Scientist: How does a helical binder cover a patch of aromatic rings and methionines while satisfying the charges around it? That is the problem posed by this site on a fungal PBDC1 homolog.

The target sequence is MSLTQQIDPDNVPNYEDMEKQFAVKAVQHMTVYWSILEKLPGSRLRLTRLDDQIFEHFKREFPDFDPAQELDEDAMKSKQGKEKWRKFSMAYEKGDNKIEDYNFGTMLRKSPKTEYGEKETIFAVRMQFYAIEIARNRAGLNDWIYENAQKEQKKS

The starting binder, a 74-residue minibinder, is MLSREIRELIRELREAIRGFREAFREMRRRGFSSFSDFFFGDDDEADEIWDLFNKYASIIASLLVRLRKALKKQ

The predicted pose of the binder on its target:
Amino acid sequence: MSLTQQIDPDNVPNYEDMEKQFAVKAVQHMTVYWSILEKLPGSRLRLTRLDDQIFEHFKREFPDFDPAQELDEDAMKSKQGKEKWRKFSMAYEKGDNKIEDYNFGTMLRKSPKTEYGEKETIFAVRMQFYAIEIARNRAGLNDWIYENAQKEQKKS
Amino acid sequence: MLSREIRELIRELREAIRGFREAFREMRRRGFSSFSDFFFGDDDEADEIWDLFNKYASIIASLLVRLRKALKKQ
């Protein structure tokens, strides 16, 4: 799945275009991602061309992160947390490791055990989403979404 | 014909999307040029903008889930 649009560095969008692109992309990203998780087990899913690199990089920089646990928002917003996530995210800004949407906004569930929802969703940067959701997917923590969708399909 | 529930959810979604776009305008007004600039900014203004985006992101996520479920019932 990819909702990424490449921005032409010589053609900066006007204010209205940037606003529209941002809002639409964030909503689309969440909607499409959830739909894919319902159609394929997360453990079989690739989110980027660099998933292996992102996963290993995430484990190195955040060795104590437990993908099964609810996100610690206070840690993420702390001075130390912000610096670690900045360093992590900037590794994908350019060059051979460039991820086109590395700095886009997106919606991220606080826990792998819930659907998106009012109390279950935070706004995050795309590289936070990739690191966390790749880890959740590889641990099988999102597979229940697919399994539940299969059960609902059989009931109809 | 859309049910009252679905019509109300669509109305609420429009309002929440408007709030989301207004958060983007506020981010630009305060001089943040990208999400990285404000997400990783070390001050109260960055935290206020992040909280505003979280507010509307949470509302939008809830409404989209409820809307999808309501449409399946139809």

Colleague: All structures and binding changes here are computed, with none measured at the bench. Each candidate is compared with the incumbent, the best design so far.

Scientist: What does R25K do, in the binder's first helix?

Colleague: Predicted affinity is essentially unchanged, so the incumbent stays. Lysine still lies against the target's Glu19 but gives up arginine's salt bridge, which seems dispensable.

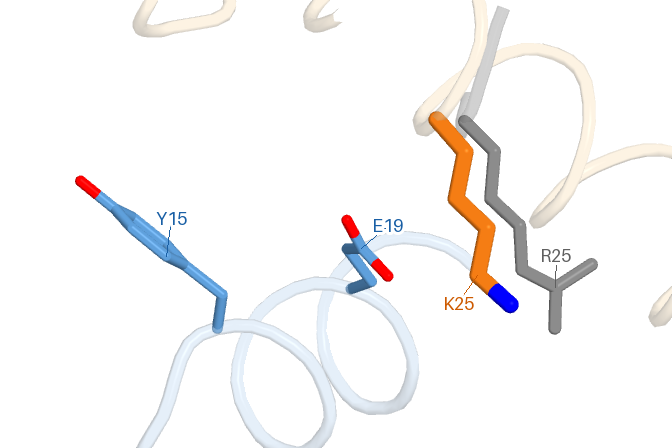
R25K beside target Tyr15 and Glu19, with the old side chain gray, the new one orange and target residues blue. These views use one predicted model apiece and draw its polar contacts as dashes; the description keeps to bonds found in a majority of the models.

Scientist: And its neighbor, F24Y?

Colleague: Predicted affinity rises sharply, making this the incumbent. The ring keeps the target's Glu19 and Phe22 and leaves Met18. A hydroxyl may suit this partly polar edge, but the contacts don't explain so large a gain.

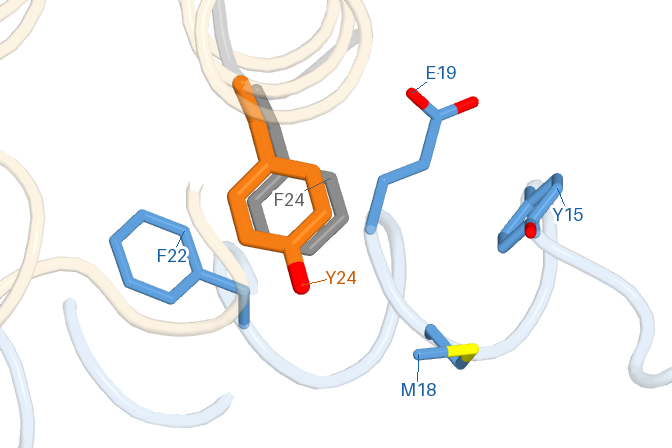
F24Y with target Met18, Glu19 and Phe22.

Scientist: What about S58Y, in the third helix?

Colleague: It is predicted to bind far more weakly. Serine hydrogen-bonds to the backbone of target Glu118 and nestles against Thr121. Tyrosine loses both and meets Gly117, Lys119 and Glu120 instead, probably too bulky to sit close to that loop.

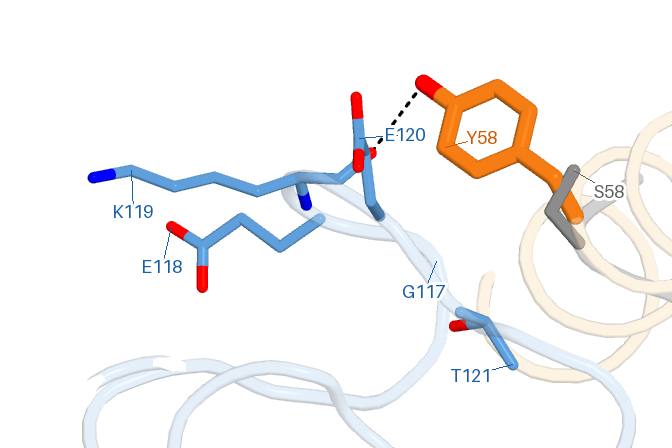
S58Y with target residues Gly117 through Thr121.

Scientist: How does K72E fare, near the binder's end?

Colleague: Predicted affinity falls steeply. The salt bridge to target Glu38 disappears, and glutamate, plausibly repelled, finds no lasting partner.

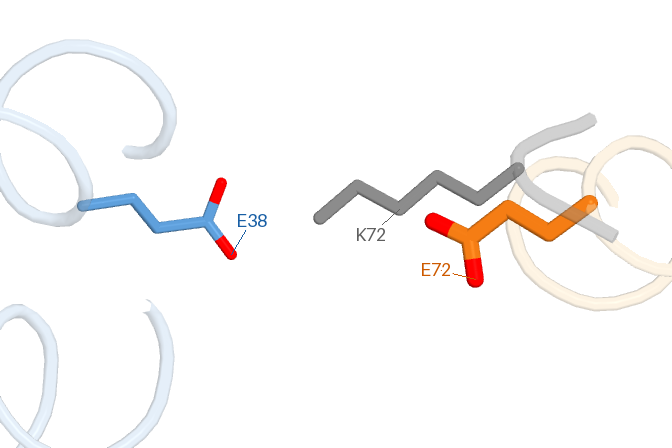
K72E with target Glu38.

Scientist: And R21K, in the first helix?

Colleague: That swap is expected to hurt. Arginine pairs with the target's Glu16 and Glu19, whereas lysine only grazes Glu19 and Lys20. Positive charge alone appears insufficient.

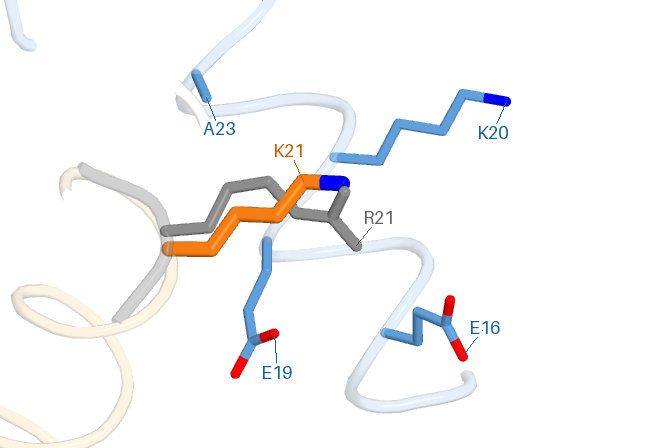
R21K with target Glu16, Glu19 and Lys20.

Scientist: What happens with N54F, in the third helix?

Colleague: Predicted binding becomes much weaker. Asparagine hydrogen-bonds to the backbone of target Phe123, on a strand. Phenylalanine touches Ile122 and Phe123 but cannot make that bond, likely leaving a backbone group unsatisfied.

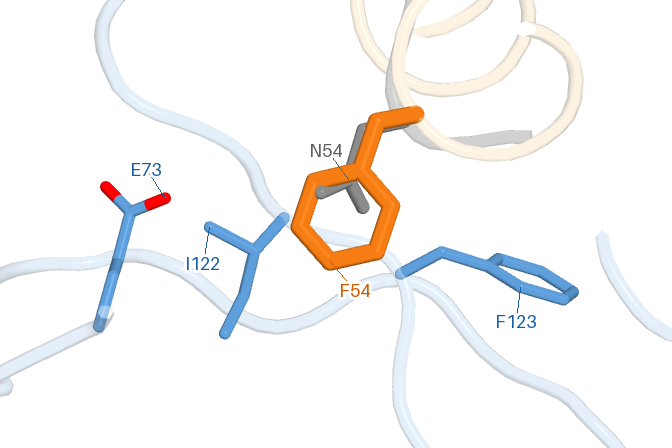
N54F with target Ile122 and Phe123.

Scientist: And D47F, earlier in that helix?

Colleague: Predicted affinity falls. The ring keeps aspartate's contact with target Lys77 but forfeits the salt bridge to Lys82, so an acid seems better suited to these lysines.

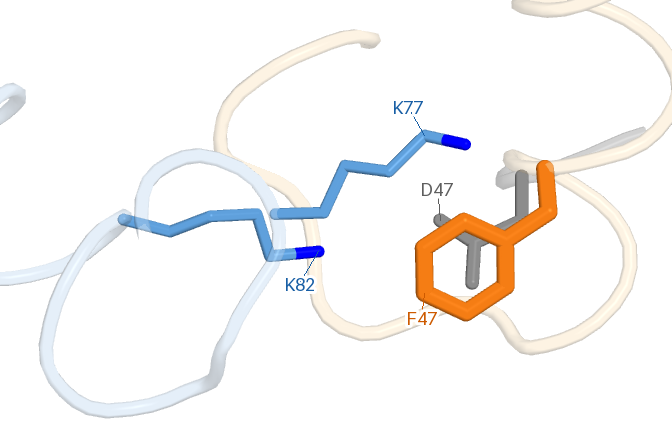
D47F with target Lys77 and Lys82.

Scientist: What about I17V+R68K, in the first and third helices?

Colleague: The pair is predicted to bind more weakly. Valine loses isoleucine's faint touch on target Ala23. Binder Lys68 preserves the bridge to target Glu38, though binder Lys72 loses its own. Neither swap can be singled out.

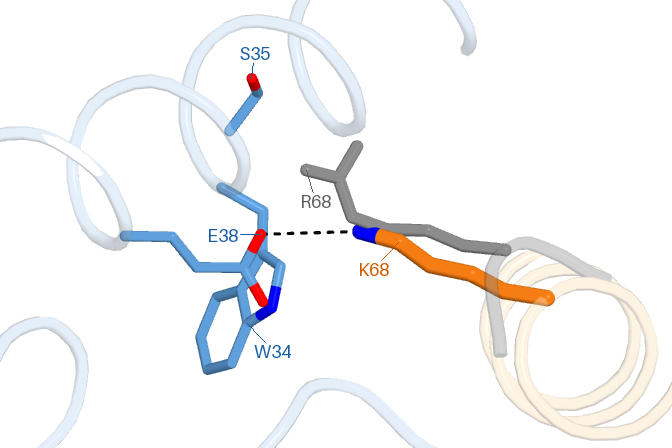
R68K with target Trp34 and Glu38.

Scientist: And R21T+Y24W?

Colleague: There is a large drop in predicted affinity. Threonine still touches target Glu19 but loses the salt bridges to it and Glu16, while tryptophan meets Glu19 and Phe22 as tyrosine does. Lost charge pairing, added bulk or both could be responsible.

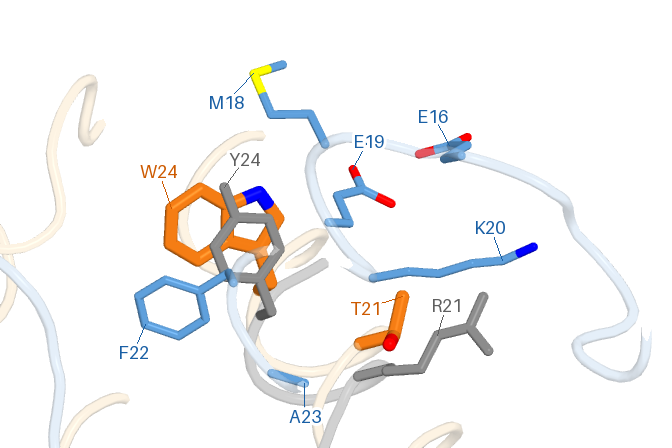
R21T+Y24W with target Glu16, Glu19 and Phe22.

Scientist: How about F40M, in the second helix?

Colleague: It is expected to hurt. Methionine keeps the target's Trp85, Arg86 and Val125 but loses Ser89. A broad, rigid ring probably fills this spot better than a flexible chain.

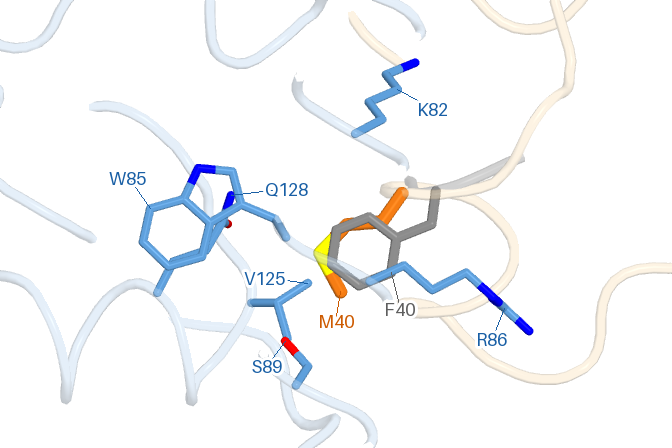
F40M with target Trp85, Arg86, Ser89 and Val125.

Scientist: What does R21F do?

Colleague: Predicted affinity falls a long way. The ring rests on the target's Glu19, Lys20 and Ala23, apparently a poor exchange for arginine's bridges to Glu16 and Glu19.

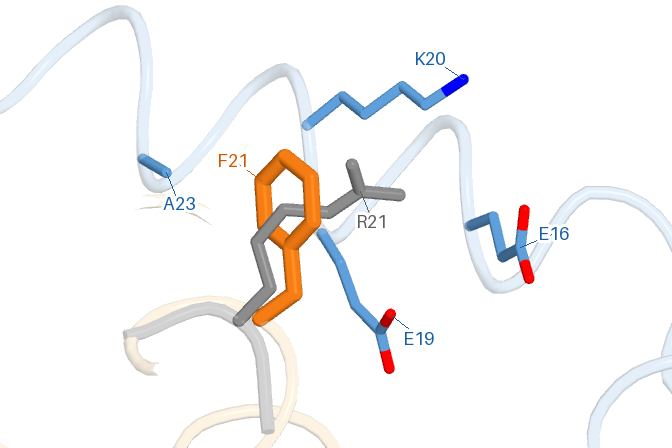
R21F with target Glu16, Glu19, Lys20 and Ala23.

Scientist: And R21M+N54Q?

Colleague: This candidate is predicted to bind more tightly and becomes the incumbent. Methionine gives up the salt bridges but lies along the target's Pro9, Tyr15, Glu19 and Lys20. Glutamine keeps the backbone hydrogen bond to target Phe123 and now packs against that residue in place of Ile122. Flexible packing may substitute for charge pairing, but the credit belongs to the pair.

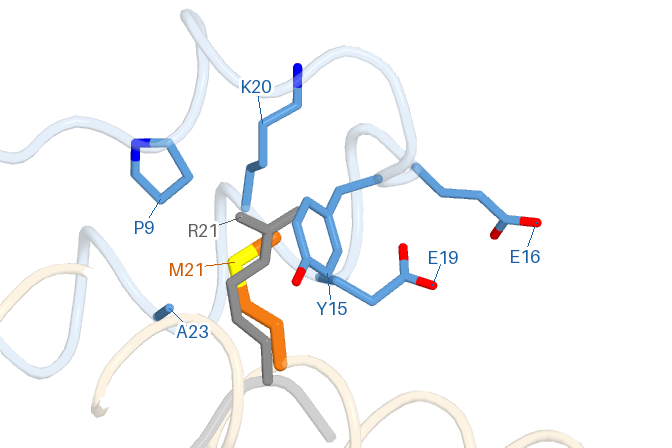
R21M with target Pro9, Tyr15, Glu19 and Lys20.

Scientist: What about F35D, in the second helix?

Colleague: A severe loss of affinity is predicted. Phenylalanine spans the target's Phe22, Gly105, Phe123 and Val125, while aspartate reaches only Phe22. Putting a charge on this greasy surface is probably costly too.

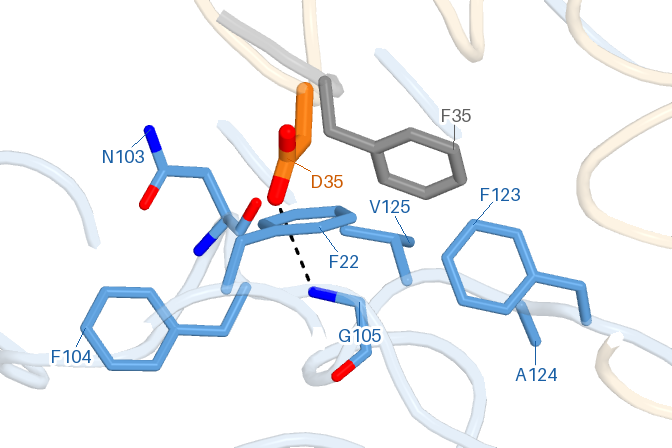
F35D with target Phe22, Gly105, Phe123 and Val125.

Scientist: And F20Y, in the first helix?

Colleague: It is expected to hurt badly. The ring keeps target Ala23 and Phe123 but slips off Phe22. These nonpolar surroundings likely offer the hydroxyl no partner.

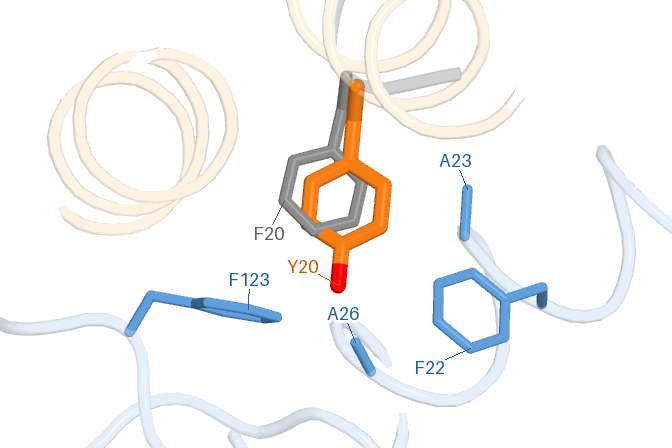
F20Y with target Phe22, Ala23 and Phe123.

Scientist: How does Y24A+R68H fare?

Colleague: Predicted affinity holds about level, and the incumbent stands. Alanine keeps target Glu19 but loses Met18 and Phe22, which binder Met27 now touches. Histidine leaves target Trp34 and trades the Glu38 salt bridge for a hydrogen bond. Repacking may compensate, or the swaps may offset each other.

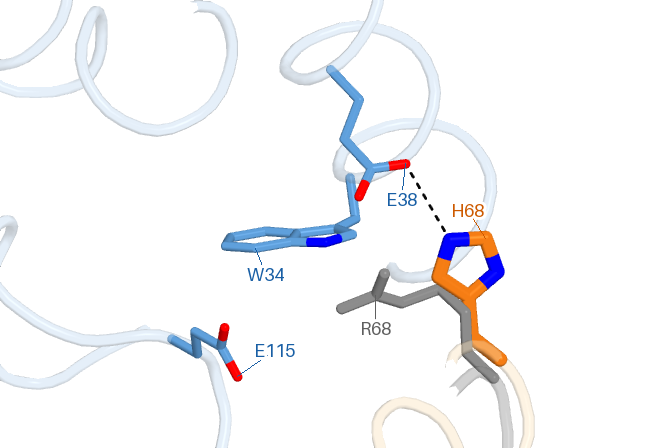
R68H with target Trp34 and Glu38.

Scientist: What about F20W?

Colleague: Predicted binding weakens. Tryptophan keeps phenylalanine's partners and adds the target's Ala26 and Met107, while binder Ala57 loses Met107. The larger ring may crowd its neighbors.

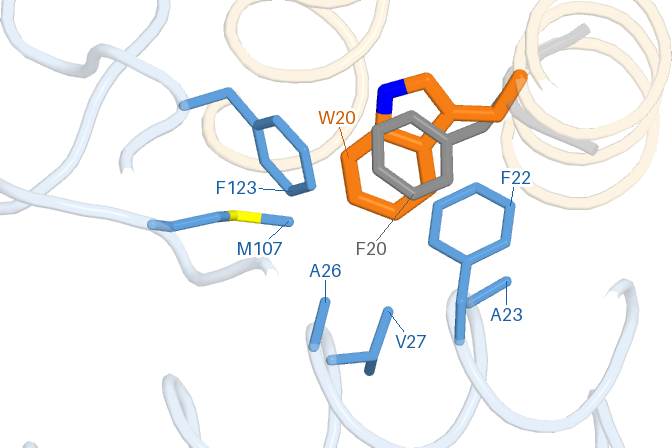
F20W with target Phe22, Ala23, Ala26, Met107 and Phe123.

Scientist: And S58P?

Colleague: Predicted affinity rises, so the incumbent takes on this swap. Proline loses the hydrogen bond to target Glu118 but packs against both it and Thr121, and binder Ile59 also reaches Glu118. Though proline often strains helices, a compact fit seems to matter more here than that bond.

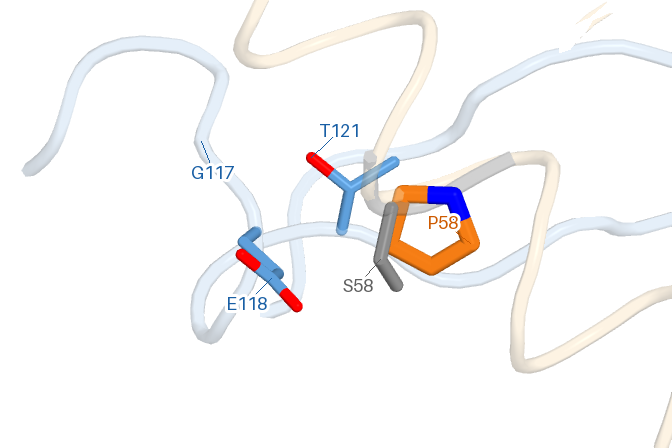
S58P with target Glu118 and Thr121.

Scientist: What does R28Q do, in the first helix?

Colleague: Predicted affinity hardly moves, and the swap is not kept. Glutamine only brushes target Met18, where arginine rests, suggesting that this contact contributes little.

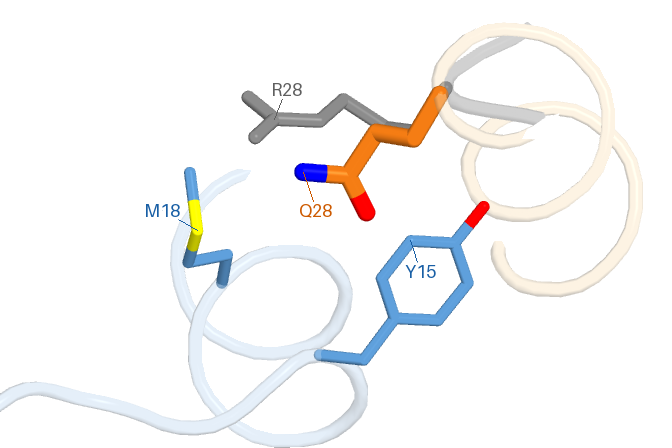
R28Q with target Tyr15 and Met18.

Scientist: And M21E+A61Y?

Colleague: The pair is predicted to bind much more weakly. Glutamate loses target Lys20 and sits against the like-charged Glu19. In the third helix, tyrosine keeps alanine's contacts with target Met30 and Tyr116 but exchanges Thr121 for Met107. Repulsion and crowding are both plausible, and cannot be separated.

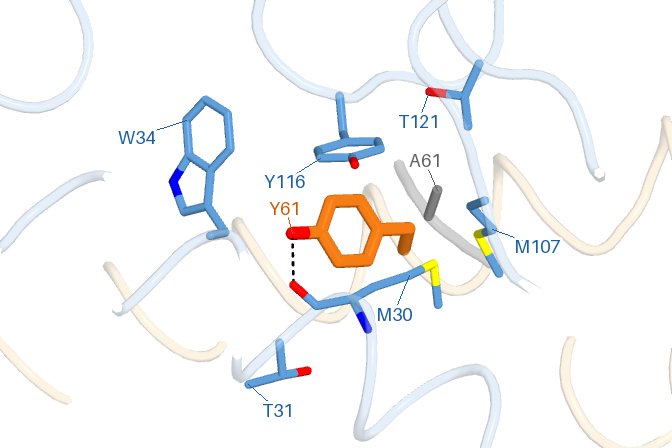
A61Y with target Met30, Met107, Tyr116 and Thr121.

Scientist: Which design comes out best overall?

Colleague: The one carrying R21M+F24Y+N54Q+S58P. It is predicted to bind far more tightly than the start, with a confidently modelled interface.

Its sequence is MLSREIRELIRELREAIRGFMEAYREMRRRGFSSFSDFFFGDDDEADEIWDLFQKYAPIIASLLVRLRKALKKQ

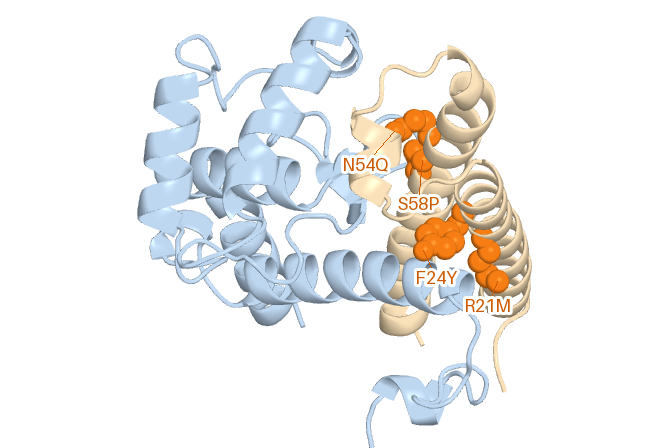
The final complex, with the target pale blue, the binder pale orange and side chains that differ from the start as orange spheres.

Scientist: So what does this target want from a binder?

Colleague: The predictions favor an aromatic core: binder Phe20 and Phe35 against the target's Phe22 and Phe123, and binder Phe40 against its Trp85 and Val125. They disfavor a hydroxyl or larger ring at binder position 20, an acid at 35 and methionine at 40.

At the edge, binder position 24 prefers tyrosine to phenylalanine, though alanine is tolerated alongside His68. Position 54 suits an amide that can hydrogen-bond to the backbone of target Phe123, and 58 suits something compact, preferably proline. Position 21 does better with arginine than with lysine or phenylalanine, and methionine is favored there in combination with Gln54.

Around the rim, the predictions favor an acid at binder position 47 near the target's lysines, and lysine over glutamate at 72 near its Glu38, while 25 and 28 tolerate the polar swaps tried. Avoid bulky rings at 47, 54 and 58, where they displace polar interactions and are predicted to weaken binding.